Mutating a nanobody against human protocadherin gamma-C4

The target was a cadherin domain of human protocadherin gamma-C4: QQSSYRISVLESAPAGMVLIQLNASDPDLGPSGNVTFYFSGHTPDRVRNLFSLHPTTGKLTLLGPLDFESENYYEFDVRARDGGSPAMEQHCSLRVDLLDVNDNAPYI

The starting nanobody, numbered sequentially along the chain, was: QVQLVESGGGLVQAGGSLRLSCAASGRTDSIEIMGWFRQAPGKERESVAAIVTYDGNTHYADSVKGRFTISRDNSKNTVYLQMNSLKPEDTAVYYCAALDDDYYDSGLGYQYWGQGTQVTVSS

Predicted structure:
Amino acid sequence: QQSSYRISVLESAPAGMVLIQLNASDPDLGPSGNVTFYFSGHTPDRVRNLFSLHPTTGKLTLLGPLDFESENYYEFDVRARDGGSPAMEQHCSLRVDLLDVNDNAPYI
Amino acid sequence: QVQLVESGGGLVQAGGSLRLSCAASGRTDSIEIMGWFRQAPGKERESVAAIVTYDGNTHYADSVKGRFTISRDNSKNTVYLQMNSLKPEDTAVYYCAALDDDYYDSGLGYQYWGQGTQVTVSS
Repeated sequence: QQSSYRISVLESAPAGMVLIQLNASDPDLGPSGNVTFYFSGHTPDRVRNLFSLHPTTGKLTLLGPLDFESENYYEFDVRARDGGSPAMEQHCSLRVDLLDVNDNAPYI
Repeated sequence: QVQLVESGGGLVQAGGSLRLSCAASGRTDSIEIMGWFRQAPGKERESVAAIVTYDGNTHYADSVKGRFTISRDNSKNTVYLQMNSLKPEDTAVYYCAALDDDYYDSGLGYQYWGQGTQVTVSS
């Protein structure tokens, strides 16, 4: 499992767009397949109200419009916890860079 | 397939209230997010509100925050948009939309859309 993800999203991205899907079967998560994804407890409300993180599929979905003039990036932590005994937990940082509508930035 | 049918639109005075309903039918057990959008003449369609079925979290456009409330009934097949303190600038066709859990990394956004219901707010 990667310790961080960085993605670029056009500010014109539609609400409902799945931005990334965290890999629940990542070989770095250990032996359990019962993985739950969630935002870290100190995640700002601004992030929680704009992005949805599905607890079992790991999909990160945009809930509303992005506004480059208000923010040009978001950075927050996500955790993945298995159902093992003992339960193993990993975290990763996500960074979502916003691209201006007229920006041709090369993101891979 | 999922079908969405909006209702509750109409003409209302500024400062008034309306409640929109969106009934979902078909294979609704996989719907993960439902939302309301609106489009005024000559403008792009804009997100108004969304509700996430698996945690109940909501999103509101800044222009409606504090005035509109999205909610879901106990069956999870109907969502509502309670619109209070309506303004003439809220005049638009309002659309219900739904996002299915089978949707992955397409960039297309919501995949199911209703036909829309007209809301007109007069001064």

All structures and outcomes below come from a computational model and have not been checked by measurement.

The first step was V52L in the binder's CDR2, and it underperformed the starting design in silico. V52 had rested against target L63, whereas with leucine the model could not place the nanobody reliably. Both side chains are hydrophobic, so the trouble was probably leucine's extra length or different branching.

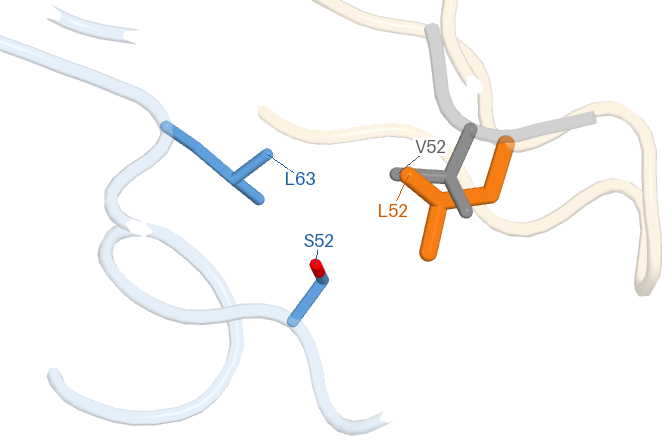
Close-up of V52L, with the old side chain in gray, the new one in orange and target residues S52 and L63 in blue. These views use one predicted model apiece and draw its polar contacts as dashes; the text counts only contacts that most of the models share.

L108G, in CDR3, had an essentially neutral predicted effect. The leucine had only grazed target P14, and the glycine made similarly faint contact with G16 and M17, while binder Y104 picked up contact with target V18. The leucine apparently contributed little, and the starting design remained the parent.

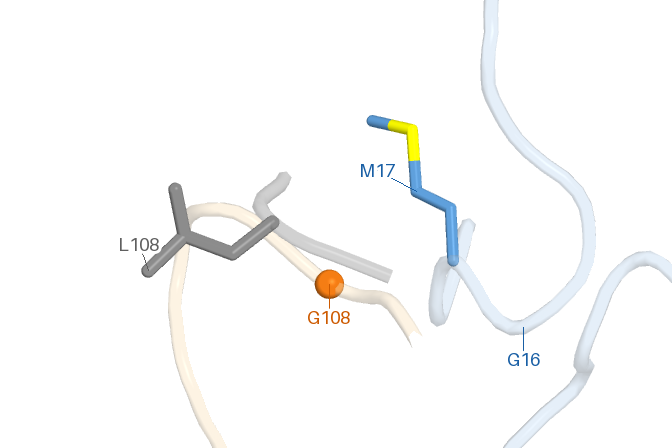
L108G beside target G16 and M17.

Y104W, also in CDR3, performed about as well as the parent in silico and was not kept. Tyrosine had lain against target Q21 and K59. Tryptophan held on to K59 but traded Q21 for V18, and the backbone hydrogen bond from binder D101 to target K59 disappeared. Either aromatic ring seemed acceptable here.

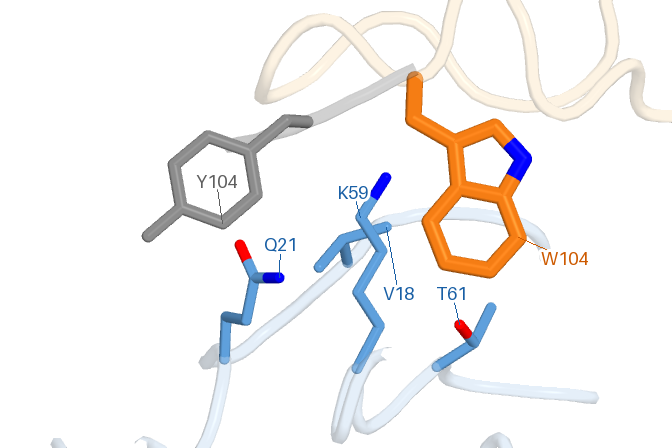
Y104W with target V18, Q21, K59 and T61.

With H59V in CDR2, the nanobody was expected to be a weaker binder. Histidine had hydrogen-bonded to the backbone of target N49 and leaned on L63 and G64. The valine variant had no dependable binding geometry, perhaps because such a short side chain could not cover the surface that the ring had.

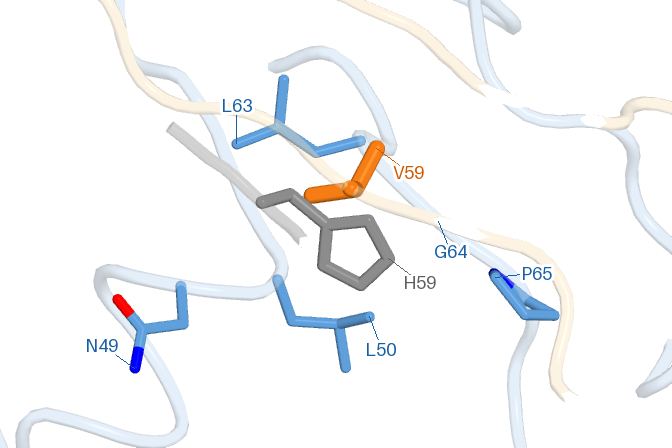
H59V with target N49, L50, L63, G64 and P65.

The CDR3 mutation S106G left the prediction about where it was. Neither serine nor glycine made lasting contact with the target. Binder Y54 gained a hydrogen bond to the backbone of target H54, but this brought no overall benefit, and the parent stayed the same.

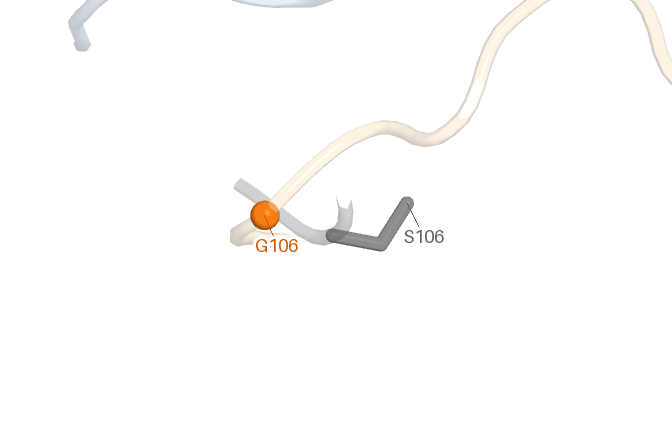
S106G, with no target residue near enough to be drawn.

For E32L in CDR1, the predicted effect was negative. The glutamate had both hydrogen-bonded to target H54 and pressed against it, and without it no convincing complex emerged. Leucine offers comparable bulk but cannot form side-chain hydrogen bonds, which suggests that the polar end of the glutamate mattered.

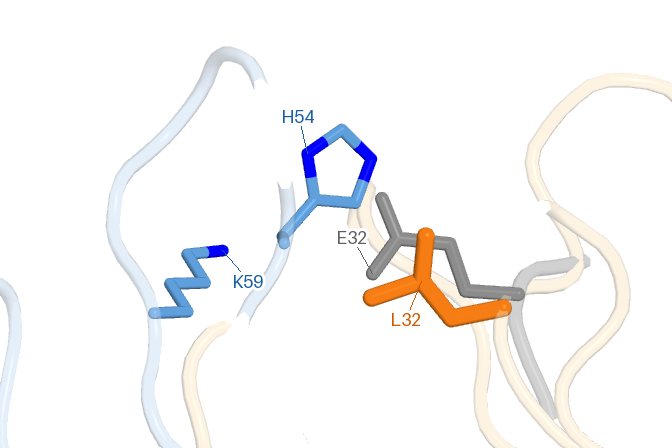
E32L near target H54 and K59.

D101Y, in CDR3, was expected to bind about as well as the parent and was set aside. The aspartate had used its backbone to hydrogen-bond to target K59, while the tyrosine merely brushed that lysine. Neither the bond nor the negative charge appeared to be essential.

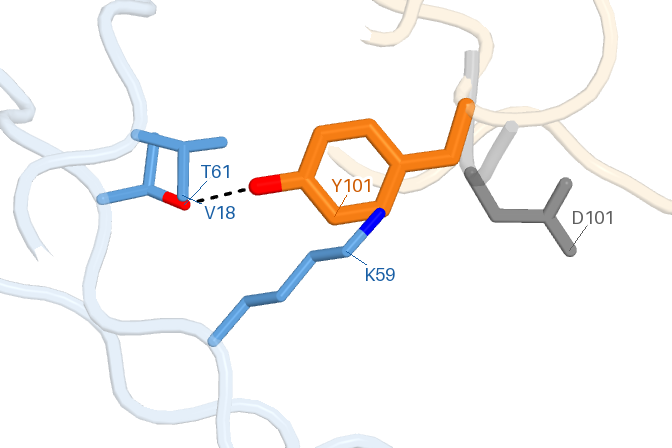
D101Y with target V18, K59 and T61.

N57Q in CDR2 outperformed the parent in silico. Asparagine had scarcely reached target R48. Glutamine hydrogen-bonded to the backbone of R48 and F51, where a short helix leads into a strand, and also settled against L63. Its additional methylene probably carried the same amide group far enough to meet those partners. This variant became the parent.

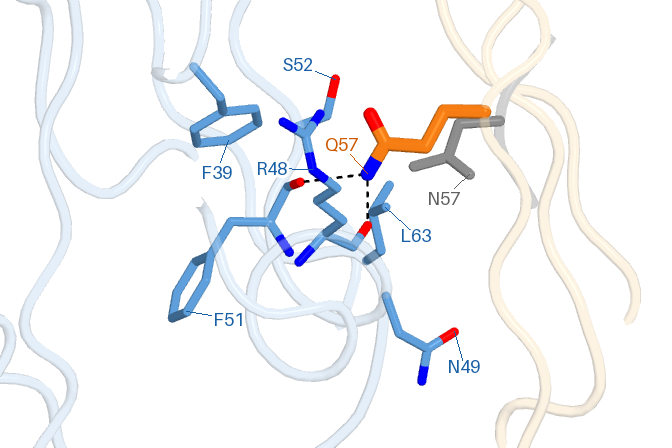
N57Q with target R48, N49, F51 and L63 among the residues drawn.

The predicted effect of Y110R, in CDR3, was strongly negative. The tyrosine had lain over target A15 and G16, and the arginine variant could not be positioned with any certainty. Such small residues leave a loop's backbone exposed, a surface likely better suited to a flat ring than to a flexible, charged chain.

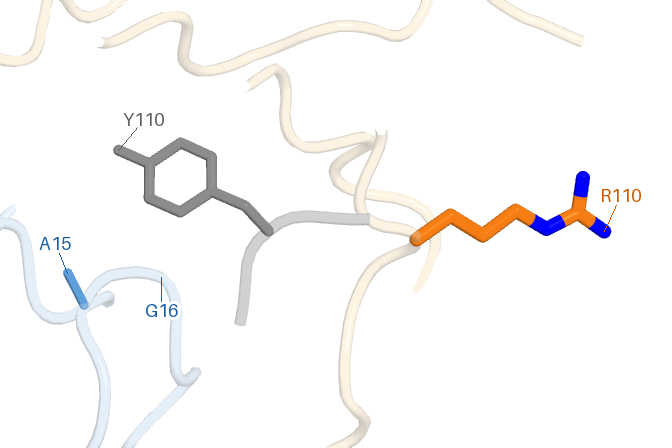
Y110R near target A15 and G16, with the variant laid onto the earlier design's pose.

Next door, G109K underperformed by a wide margin in silico. Glycine had sat in light contact with target A15, G16 and M17, and with lysine the model found no trustworthy arrangement. There may have been no room for a long side chain, or CDR3 may have needed a backbone shape that glycine adopts more easily.

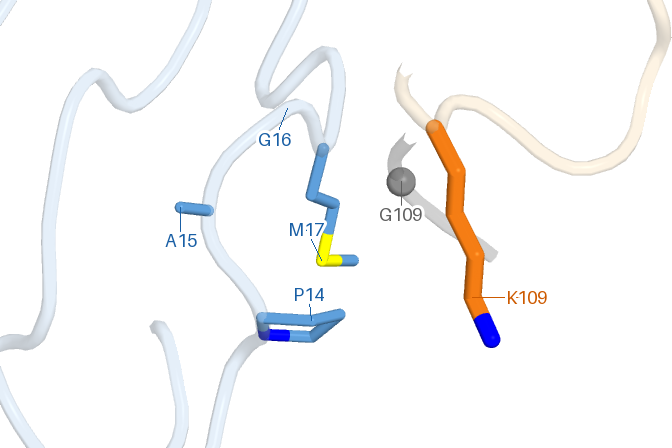
G109K beside target P14, A15, G16 and M17.

Q57T, back in CDR2, was expected to give a weaker binder. Threonine lost glutamine's hydrogen bonds to the backbone of target R48 and F51 and only skimmed R48, N49 and L63. Elsewhere, binder Y54 bonded to the backbone of target H54 and binder H59 met target L50, while binder L99 lost contact with target G16. Like asparagine, threonine seemed too short, and Q57 stayed.

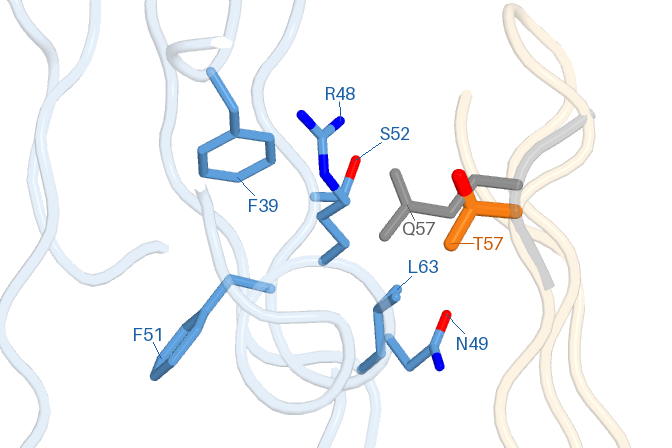
Q57T with target R48, N49, F51 and L63 among the residues drawn.

Y54T in CDR2 fell far short, heavily underperforming the parent in silico. The tyrosine had hydrogen-bonded to target S52 and stretched along L53, H54 and P55. With threonine, the binding mode became uncertain. Threonine has a hydroxyl too, but presumably lacked the reach and broad face needed to follow this strand.

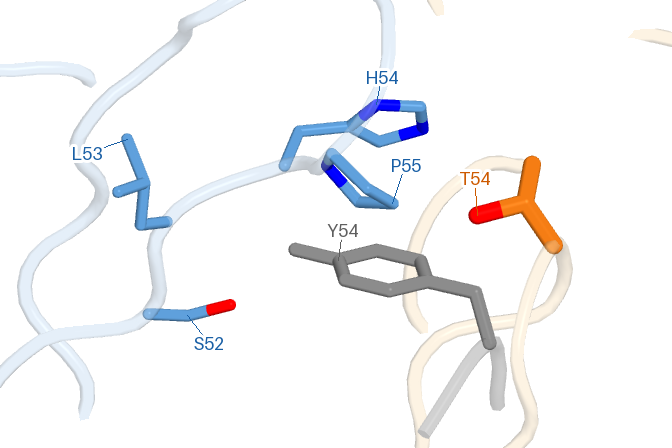
Y54T with target S52, L53, H54 and P55.

Y103F, in CDR3, made no appreciable predicted difference and was not carried forward. Although its backbone had bonded to target K59 in the starting design, Y103 only grazed G16, V18 and K59 in this parent. Phenylalanine made no consistent contact, and binder D101 lost its backbone bond to target K59. The tyrosine hydroxyl looked dispensable.

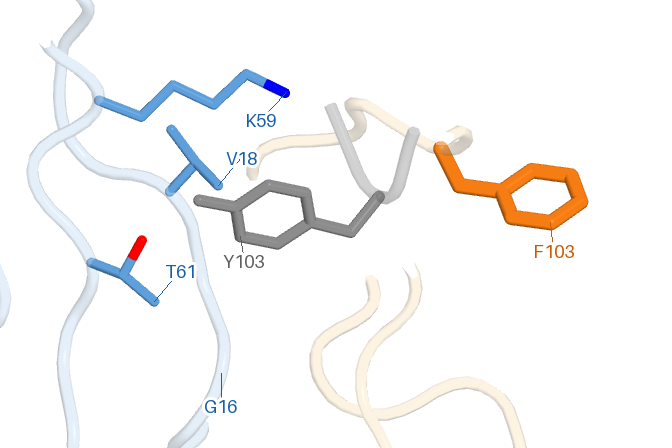
Y103F with target G16, V18, K59 and T61.

For L99I in CDR3, the predicted effect was positive. Both leucine and isoleucine rested on target G16, and the only change elsewhere was the loss of the backbone bond between binder D101 and target K59, so the contacts did not explain the gain. Isoleucine's branching near the backbone may have steadied the base of CDR3. The new parent carried Q57 and I99.

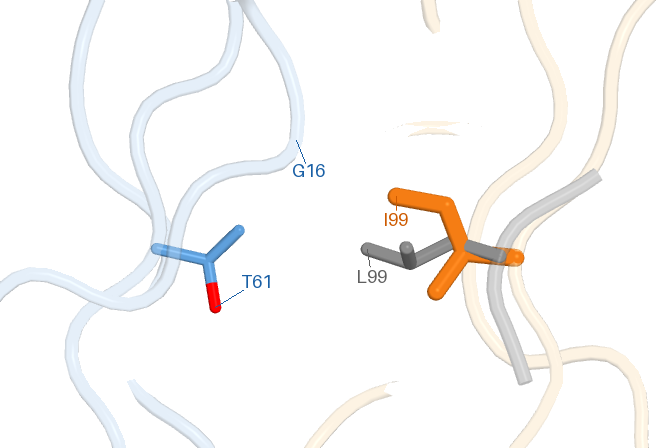
L99I near target G16 and T61.

H59W in CDR2 was expected to make a stronger binder. Tryptophan gave up histidine's hydrogen bond to the backbone of target N49, but kept the contacts with L63 and G64 and extended them to L50 and P65. Taken with the valine result, this suggested that broad coverage of a largely nonpolar patch mattered more than the hydrogen bond. W59 joined the parent.

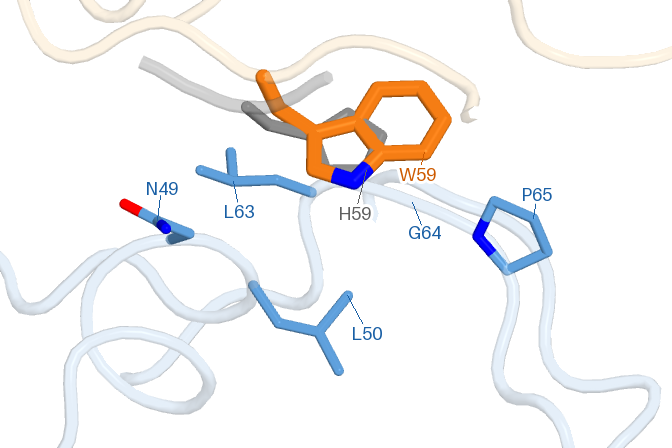
H59W with target N49, L50, L63, G64 and P65.

Y54D, also in CDR2, had a large negative predicted effect. Aspartate hydrogen-bonded to target H54 but lost tyrosine's bond to S52 and its close fit along L53, H54 and P55. Binder E32 also lost its own bond to target H54, possibly through competition between the carboxylates. As with threonine, a small polar group seemed a poor substitute for the ring.

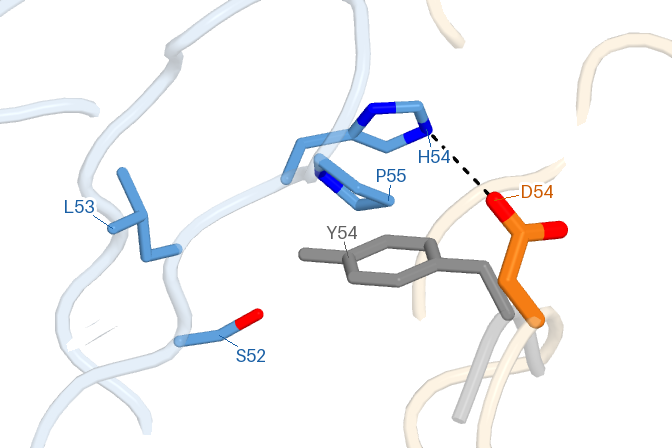
Y54D with target S52, L53, H54 and P55.

With G109M in CDR3, the nanobody was expected to be a much weaker binder. Methionine lay against target P14, in place of glycine's light contacts with A15, G16 and M17. Since this uncharged residue fared badly just as lysine had, bulk or the loss of glycine's backbone freedom was a likelier cause than charge.

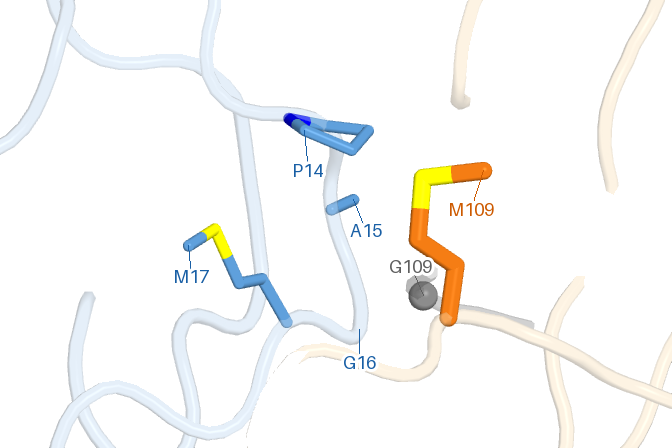
G109M beside target P14, A15, G16 and M17.

The best design overall combined N57Q, H59W and L99I. It far outperformed the starting nanobody in silico, although the model was only moderately confident in its interface.

Its sequence was: QVQLVESGGGLVQAGGSLRLSCAASGRTDSIEIMGWFRQAPGKERESVAAIVTYDGQTWYADSVKGRFTISRDNSKNTVYLQMNSLKPEDTAVYYCAAIDDDYYDSGLGYQYWGQGTQVTVSS

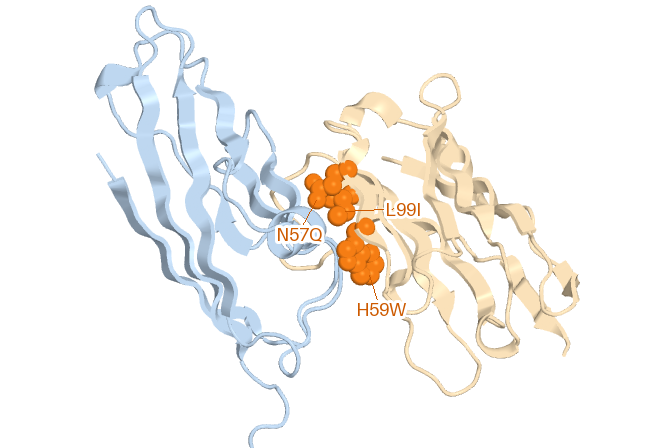
The whole final complex, with the target in pale blue, the binder in pale orange and the side chains that differ from the start as orange spheres.

Against this target, the predictions favored nonpolar coverage around target L63, supplied by binder I33, V52 and W59. I33, which also touched target T61, was never varied. Position 52 preferred compact valine to leucine, while position 59 did best with a large aromatic spanning target L50, L63, G64 and P65. Position 57 favored an amide long enough to reach the backbone of target R48 and F51. Along target S52 to P55, the model preferred tyrosine at binder position 54, supported by glutamate at 32, which bonded to target H54 and, in the final design, formed a salt bridge with target K59.

At the target's A15 and G16 loop, the predictions favored isoleucine at binder position 99, the flat ring of Y110 and glycine at 109, with the untested framework residue F37 also resting on target A15. Binder positions 101, 103, 104, 106 and 108 tolerated the mutations tried but gained nothing from them. The mutations to avoid most, by these predictions, were small polar residues at 54, arginine at 110 and long side chains at 109, followed by leucine at 32 or 52 and short side chains at 57 or 59.